# Fitting a Minibinder to an Acid-Resistant Protein

The binder covers a mostly helical surface on an acid-resistant protein from Pseudomonadota, where leucine, isoleucine and methionine side chains lie among charged residues. It is a 66-residue minibinder that meets this surface with its first two helices and the loop between them. All structures and changes in binding here are computed, not measured.

Target sequence: MSLHLERVLLLAKVPLFAYLRTDQLSRLAPLLEPVAWAKGERVFDKGDMGLELYILTSGHIGISVDADPTCQIFINELWAGDCLGEMALIDNEPRSATAHALEDTQALALEKDRLHGLLMSYPELGIGMLRALSQRLRAMTPKLAKNVK

Starting binder: SLREEAREAVRVILRYYHGDIYVLYFASKLLNLLARFTKDPELRRELREYAREVFDVYEEVRRRRR

Predicted structure:
């Protein structure tokens, strides 16, 4: 399986890009860059300006919110195939949580500016992302999907 | 057309979000982002209007959940 096709398949698992066509995902695949973290390394801190999303290819990331040290808990742990930080591509808000590599971890990064440059060149891709979100919602409601016919 | 696709997507989002306020927030931010990048002034205006409409629903739902 080619590196490009592997990247297309990983991109299809990102909620923002779910339901995009293969030709649309193929425009995103070359924008991905490999990154890695050692066990214990911080991927990003809560409050950082988010500039990338990550699609994990190996390893294990833990997500915590450190605003309440008695709390605890959190919550998400992410593994190969999971996506981290997709909101950073869309809004200008800081990261809402801290991410740690719980073991040596590898991922593919998609930088916000690279995605935005692509969207400026291919606005139909951006409308496709909006449509992908709507199709995801419709797929979660099977009895209403019947009425759309 | 891109305009019809955007309108239909927003209609579906507003009808089927099922109280998921993150979808509404996400959609509003995506609509504003796309409005910044489109060169078609009519589509830009419509996307901004959709973004405001979706965000208003988000705010209303968020306030009810206090």
């Amino acid at each position: 399986m080619s590196l490009h096709l592997e990247r297309v398949l990983l991109l299809a698992k990102v909620p923002l890009f779910a339901y995009l066509r293969t030709d649309q995902l193929s425009r995103l695949a070359p924008l991905l860059e490999p990154v890695a973290w050692a066990k214990g390394e911080r991927v990003f801190d809560k409050g950082d300006m988010g500039l990338e999303l990550y699609i994990l290819t190996s390893g294990h990331i833990g997500i915590s919110v450190d605003a309440d040290p008695t709390c605890q808990i959190f919550i998400n742990e992410l593994w190969a195939g999971d996506c981290l930080g997709e909101m950073a591509l869309i809004d200008n808000e800081p990261r809402s949580a801290t991410a740690h590599a719980l073991e040596d971890t590898q991922a593919l990064a998609l930088e916000k500016d690279r995605l935005h440059g692509l969207l400026m060149s291919y606005p139909e891709l951006g409308i496709g992302m909006l449509r992908a979100l709507s199709q995801r919602l419709r797929a979660m409601t099977p009895k209403l999907a019947k009425n759309v016919k | 057309s891109l305009r019809e696709e955007a309108r239909e997507a927003v209609r579906v989002i507003l009808r089927y979000y099922h109280g998921d306020i993150y979808v509404l927030y996400f959609a509003s931010k995506l609509l504003n982002l796309l409005a910044r990048f489109t060169k078609d002034p009519e589509l830009r205006r419509e996307l901004r209007e959709y973004a405001r409409e979706v965000f208003d629903v988000y705010e209303e739902v968020r306030r009810r959940r206090r």

Each trial makes substitutions in the binder and is compared with the parent sequence, the best design up to that point.

## Trial 1

What does A6->R/E8->W do to the first helix? A6 grazes target I127 and L130, while E8 forms a salt bridge with target R138.

Prediction: The variant ranks far lower, with no reliable binding arrangement. Tryptophan cannot keep the salt bridge and arginine may crowd a nonpolar spot, but either explanation is a guess.

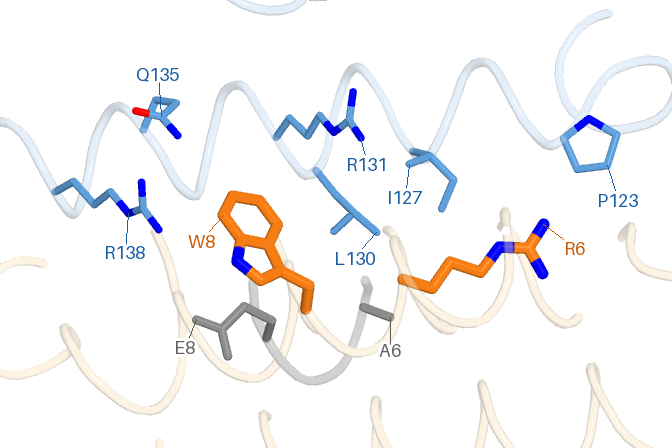
A6->R/E8->W near target I127, L130 and R138, with old side chains gray, new ones orange and target residues blue. These views use one predicted model apiece and draw its polar contacts as dashes; the text follows the consensus of the predictions, so the two can differ.

## Trial 2

Can two tyrosines shrink, as in Y16->V/Y25->N? Loop residue Y16 brushes target L137, R138, T141 and L144. Y25 rests on target M87 and hydrogen-bonds to D91.

Prediction: This pair ranks lower. V16 packs against L137, but N25 hardly reaches M87 and makes no bond to D91. Losing the long ring's reach may outweigh the new packing.

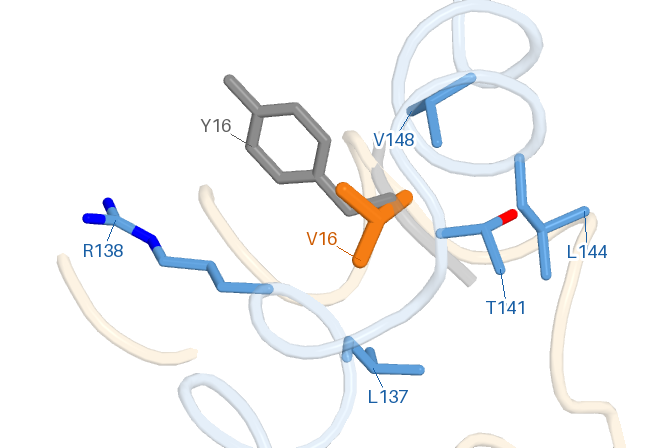
Y16->V beside target L137, R138, T141 and L144.

## Trial 3

How does Y16->F/L31->W/F37->I fare? Y16 lightly touches the target around L137, L31 contacts target L130, and F37 covers target H116, L119 and M120.

Prediction: It ranks much lower, and its placement on the target is uncertain. All the new residues are hydrophobic, so shape may be the trouble: tryptophan is bulky, and isoleucine branches close to the backbone.

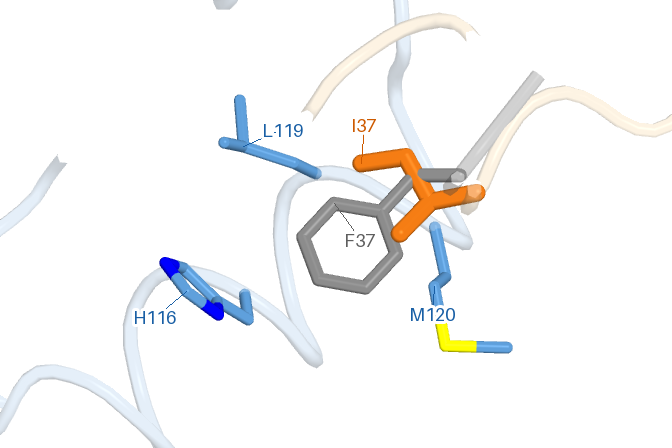
F37->I beside target H116, L119 and M120.

## Trial 4

Is there room in the second helix for F26->W/K29->R/L30->Y? F26 meets target L16, E86, M87 and I90; K29 lies against target I90 and D91; L30 contacts target I90, M129 and L130.

Prediction: The ranking falls a long way. R29 forms a salt bridge with D91, Y30 hydrogen-bonds to the backbone of target G126, and W26 reaches target P15. However, binder Y25 loses its bond to D91 and L34 leaves target I127, suggesting that the larger side chains disturb their neighbors.

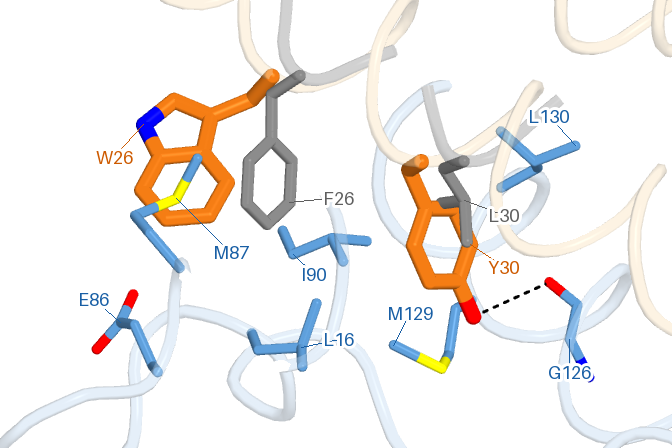
F26->W/L30->Y among target M87, I90, G126, M129 and L130.

## Trial 5

What follows from K29->V/L33->F/L34->H? K29 touches target I90 and D91, L33 sits on target I90 and H116, and L34 on target G126 and I127.

Prediction: The design ranks far lower and has no dependable pose. A polar histidine plausibly suits the nonpolar G126 and I127 poorly, though the other substitutions may contribute.

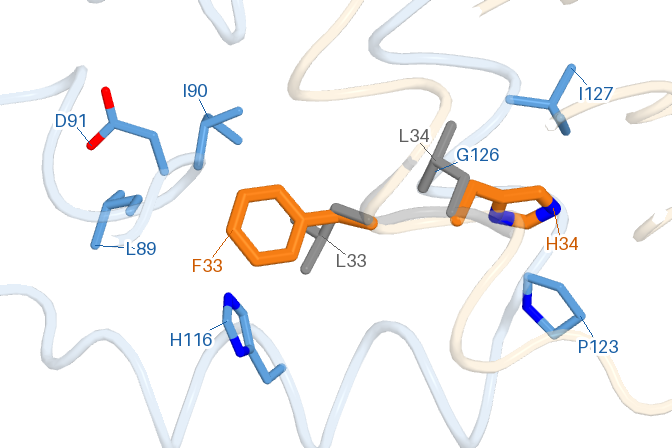
L33->F/L34->H, overlaid on the parent's pose, near target I90, H116, G126 and I127.

## Trial 6

Does the second helix accept polar residues in Y17->V/L30->H/F37->N? Loop residue Y17 skims target L137. L30 contacts target I90, M129 and L130, and F37 covers target H116, L119 and M120.

Prediction: Much lower is where this one ranks, without a trustworthy model of the complex. Histidine and asparagine probably give up water at these largely nonpolar sites and gain little in return.

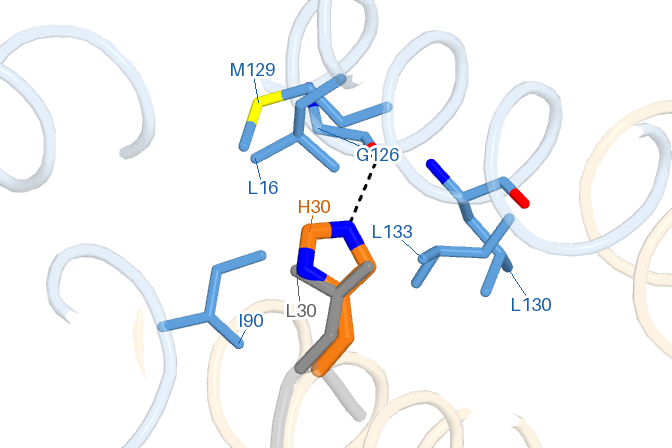
L30->H among target I90, M129 and L130.

## Trial 7

What comes of E5->R/K29->M/R36->Y? E5 sits just within reach of target I127 and R131, K29 lies on target I90 and D91, and R36 has no stable target contact.

Prediction: The variant ranks far below the parent sequence. R5 pairs with target E124 but approaches the positive R21 of the target. M29 only grazes I90, Y36 finds no steady partner, and binder Y25 loses its hydrogen bond. Repulsion and lost contacts may outweigh the salt bridge.

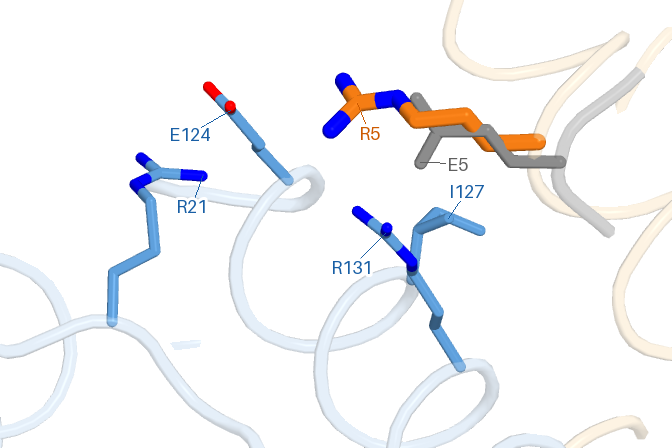
E5->R near target R21, E124, I127 and R131.

## Trial 8

How does extra hydrophobic bulk behave in A6->W/V23->M? A6 brushes target I127 and L130, and V23 rests on target L137.

Prediction: It ranks much lower. W6 spreads over target G126, I127 and L130, and M23 adds target L133. Meanwhile, binder L2 loses target E124, and Y25 loses target M87 and D91. The added bulk may prop the binder away from those sites.

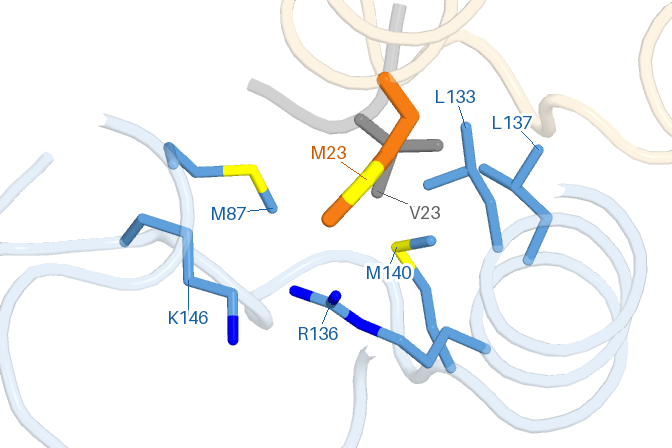
V23->M near target L133, R136 and L137.

## Trial 9

What if three alanines grow, in A6->M/A9->Q/A27->M? A6 skims target I127 and L130, A9 sits on L130, and A27 just reaches target L133.

Prediction: The ranking drops steeply. Q9 hydrogen-bonds to target S134, M6 packs on I127, and M27 on L130 and L133. Yet the binder's E8 salt bridge disappears, along with Y25's contacts to target M87 and D91. These long side chains may alter how the helices sit.

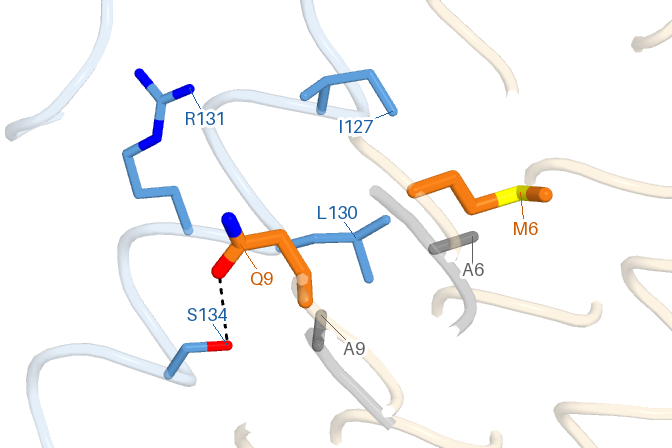
A6->M/A9->Q near target I127, L130, R131 and S134.

## Trial 10

Where does A9->V/F37->L land? A9 contacts target L130, and F37 covers target H116, L119 and M120.

Prediction: It ranks higher and becomes the parent sequence. V9 reaches target R131 as well as L130, while L37 keeps phenylalanine's partners. The binder's E8 salt bridge is lost, as are F26's contacts with target E86 and I90. Compact hydrophobic residues may fit well enough to compensate, though neither substitution is tested alone.

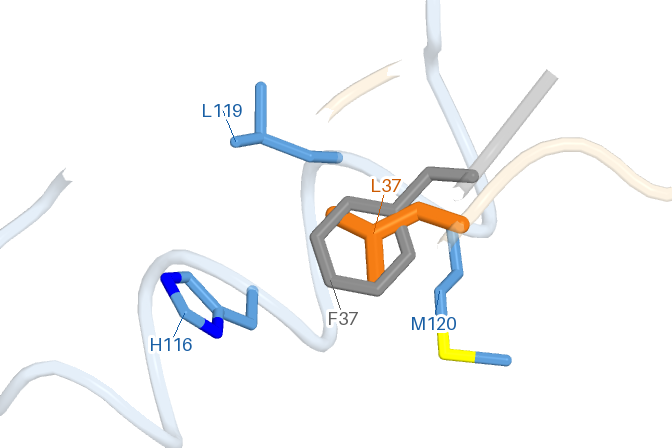
F37->L against target H116, L119 and M120.

## Trial 11

How does this parent respond to A27->I/K29->H/L30->Y? A27 grazes target L130 and L133, K29 now only brushes target I90 and D91, and L30 lies on target M129 and L130.

Prediction: The variant ranks far lower. I27 packs against L130 and L133, H29 skims D91, and Y30 again bonds to the backbone of target G126. Binder V23 loses L133 and L31 loses L130, which suggests crowding in the middle of the interface.

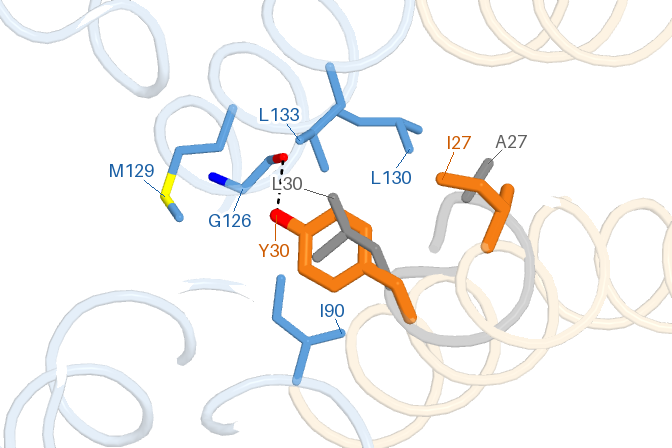
A27->I/L30->Y near target I90, G126, L130 and L133.

## Trial 12

Do the changes in Y17->F/K29->T/L30->I matter? Y17 lightly touches target L137, K29 skims target I90 and D91, and L30 contacts target M129 and L130.

Prediction: The design ranks much lower, and its bound position is unresolved. Threonine and isoleucine branch near the backbone and favor helices less than lysine and leucine, which might unsettle the second helix.

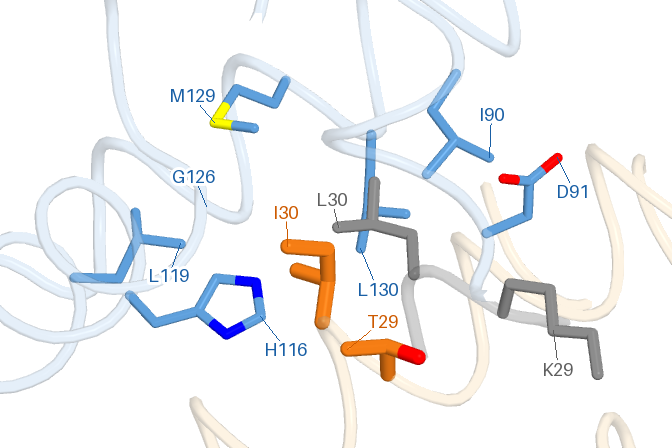
K29->T/L30->I near target I90, D91, M129 and L130.

## Trial 13

What happens with the small residues of I13->S/A27->S/L33->A? I13 rests on target S134 and L137, A27 brushes target L130 and L133, and L33 contacts target H116.

Prediction: The ranking is far lower. Both serines hardly touch the target, A33 loses H116, and the binder shifts position. Removing hydrophobic side chains at separate sites probably leaves too little to hold it in place.

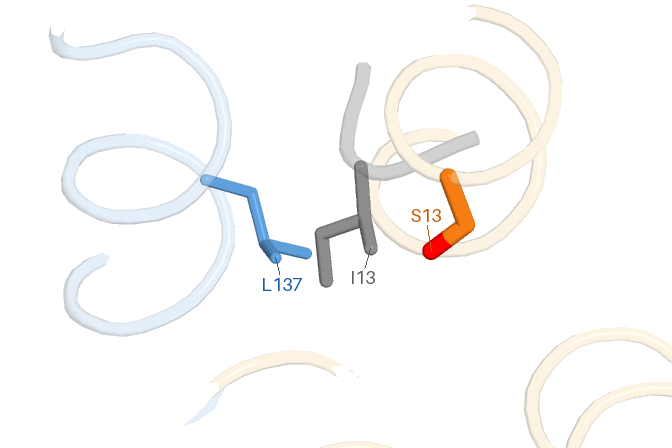
I13->S beside target L137, with the old binder overlaid on the new pose.

## Trial 14

What is the effect of L2->N/Y16->H/L34->M? L2 contacts target P123, E124 and I127; Y16 skims target L137; L34 lies on target L119, G126 and L130.

Prediction: This combination ranks higher and is carried forward. N2 keeps only I127, but H16 packs against target L137, R138 and T141, and M34 spans G126, I127 and L130. Binder L24 also gains L137. A better seated loop and a flexible methionine are both plausible causes.

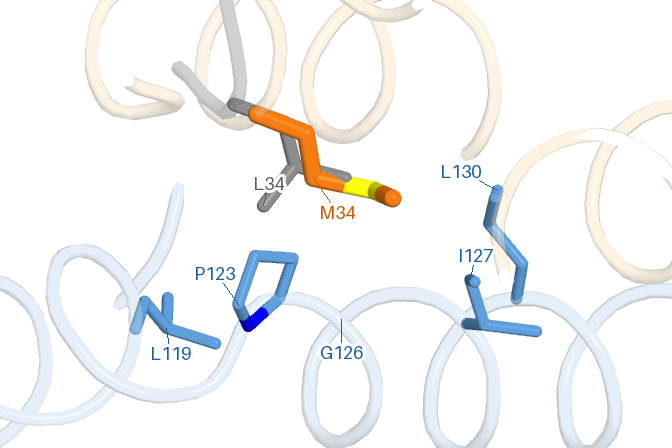
L34->M among target L119, G126, I127 and L130.

## Trial 15

How about G19->H/L24->D/L31->F? Loop residue G19 grazes target L137 and M140, L24 sits on L137, and L31 on target L130.

Prediction: It ranks far lower, with no convincing docked arrangement. Aspartate would put a charge against leucine, a likely penalty. Replacing the flexible glycine or enlarging position 31 could also hurt.

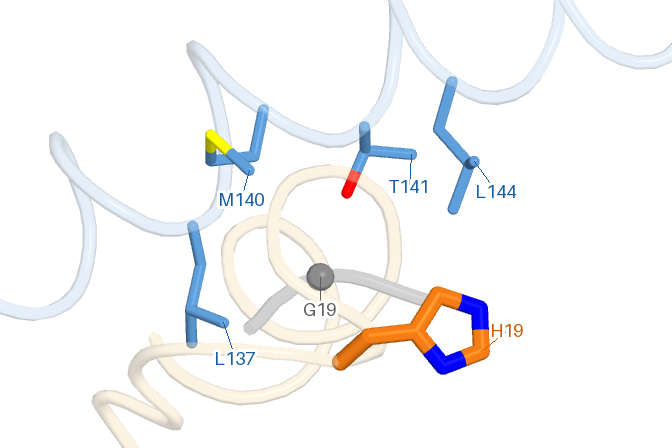
G19->H, overlaid on the parent's pose, near target L137, M140 and T141.

## Trial 16

Do light contacts benefit from Y25->I/K29->M/T38->I? In this parent, Y25 brushes target E93, K29 target I90, and T38 target P123.

Prediction: The variant falls much lower in rank. I25 packs on target M87 and M29 on I90 and D91, while I38 has no steady partner and binder L24 loses target L137. These contacts do not explain so large a drop.

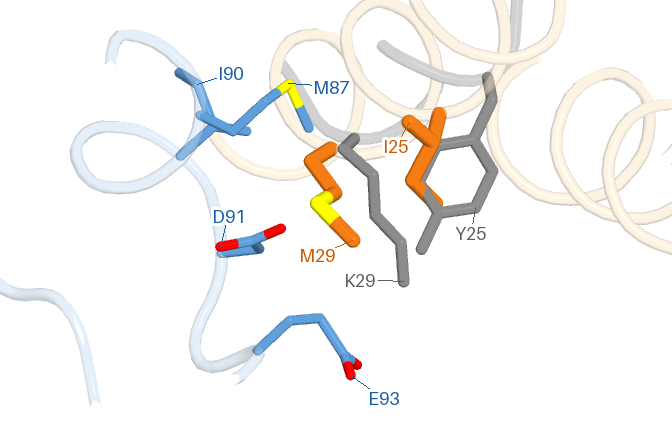
Y25->I/K29->M near target M87, I90, D91 and E93.

## Trial 17

What does V23->A/F26->M/L43->F bring? V23 contacts target L133, R136 and L137, and F26 rests on target M87. L43, in the third helix, just reaches target P123.

Prediction: The design ranks higher and replaces the parent sequence. A23 keeps only L137, while M26 spans M87, I90 and L133; F43 has no stable target contact. The smaller alanine may make room for methionine to reach L133, although the individual effects remain unknown.

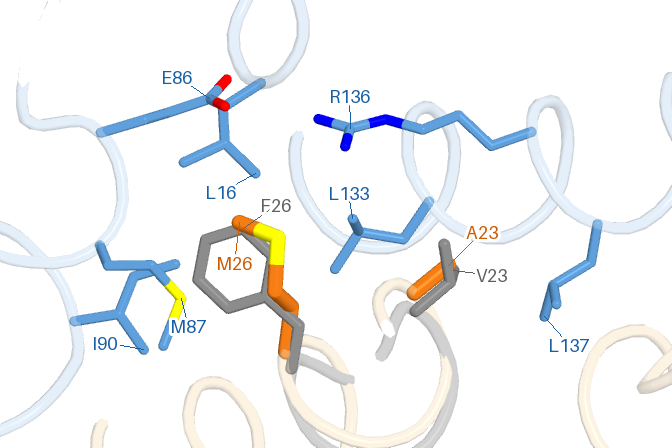
V23->A/F26->M near target M87, I90, L133 and L137.

## Trial 18

How does A23->P/M26->F/M34->L compare, given that it restores two starting residues? A23 touches target L137, M26 spans target M87, I90 and L133, and M34 covers target G126, I127 and L130.

Prediction: It ranks about level, and the parent sequence stays. P23 adds target R136, F26 keeps M87 and L133, and L34 keeps G126. Proline is often tolerated near the start of a helix, and neither methionine appears indispensable in this setting.

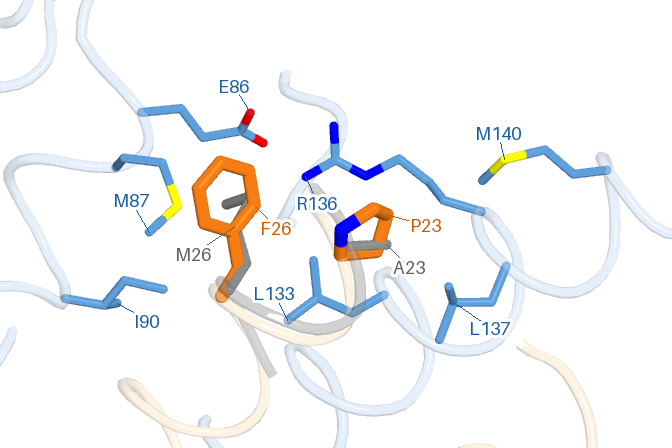
A23->P/M26->F near target M87, L133, R136 and L137.

## Trial 19

What results from G19->Y/L24->M/M26->L? G19 skims target M140, L24 contacts target L137, and M26 spans target M87, I90 and L133.

Prediction: This variant ranks far lower. Y19 packs on target M140, T141 and L144, M24 keeps L137, and binder D20 gains a salt bridge with target R136, while L26 loses I90. Since F26 also lacks that contact in trial 18, loop strain from replacing glycine may be the likelier cause.

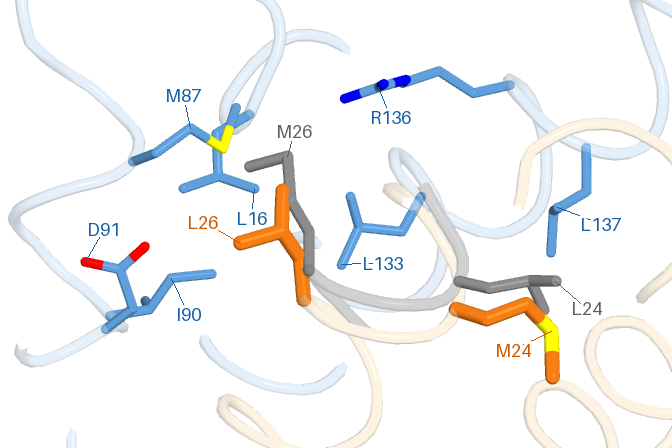
L24->M/M26->L near target M87, I90, L133 and L137.

## The resulting design

The best design comes from trial 17 and carries L2->N/A9->V/Y16->H/V23->A/F26->M/L34->M/F37->L/L43->F. It ranks far higher than the start, with a confidently predicted interface.

Final binder: SNREEAREVVRVILRHYHGDIYALYMASKLLNLMARLTKDPEFRRELREYAREVFDVYEEVRRRRR

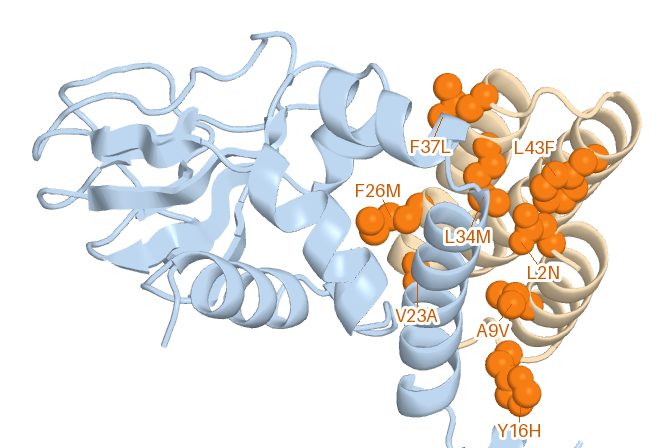
The final complex, with the target pale blue, the binder pale orange and the side chains that differ from the start as orange spheres.

## What this target wants

The predictions favor a continuous hydrophobic face built from moderately sized side chains. On the binder's first helix, V9 meets target L130 and R131, and I13 meets S134 and L137. In the loop, H16 and H18 lie against target R138 and T141.

The second helix supplies the broadest coverage. A compact residue at 23 and leucine at 24 meet target L137. Y25 and methionine or phenylalanine at 26 cover target M87, with position 26 also reaching L133. L30, L31 and methionine or leucine at 34 cover the target from G126 to L130, and L33 and L37 sit by target H116, with L37 extending to L119 and M120.

The predictions disfavor bulk at binder positions 6, 27 and 31, polar residues at 13, 24, 30, 34 and 37, and replacement of G19, Y25, K29 or L30. These substitutions all come in groups, so each warning is tentative. New hydrogen bonds and salt bridges repeatedly appear in lower-ranked variants, and the predictions favor preserving the fit of the whole face over adding any one of them.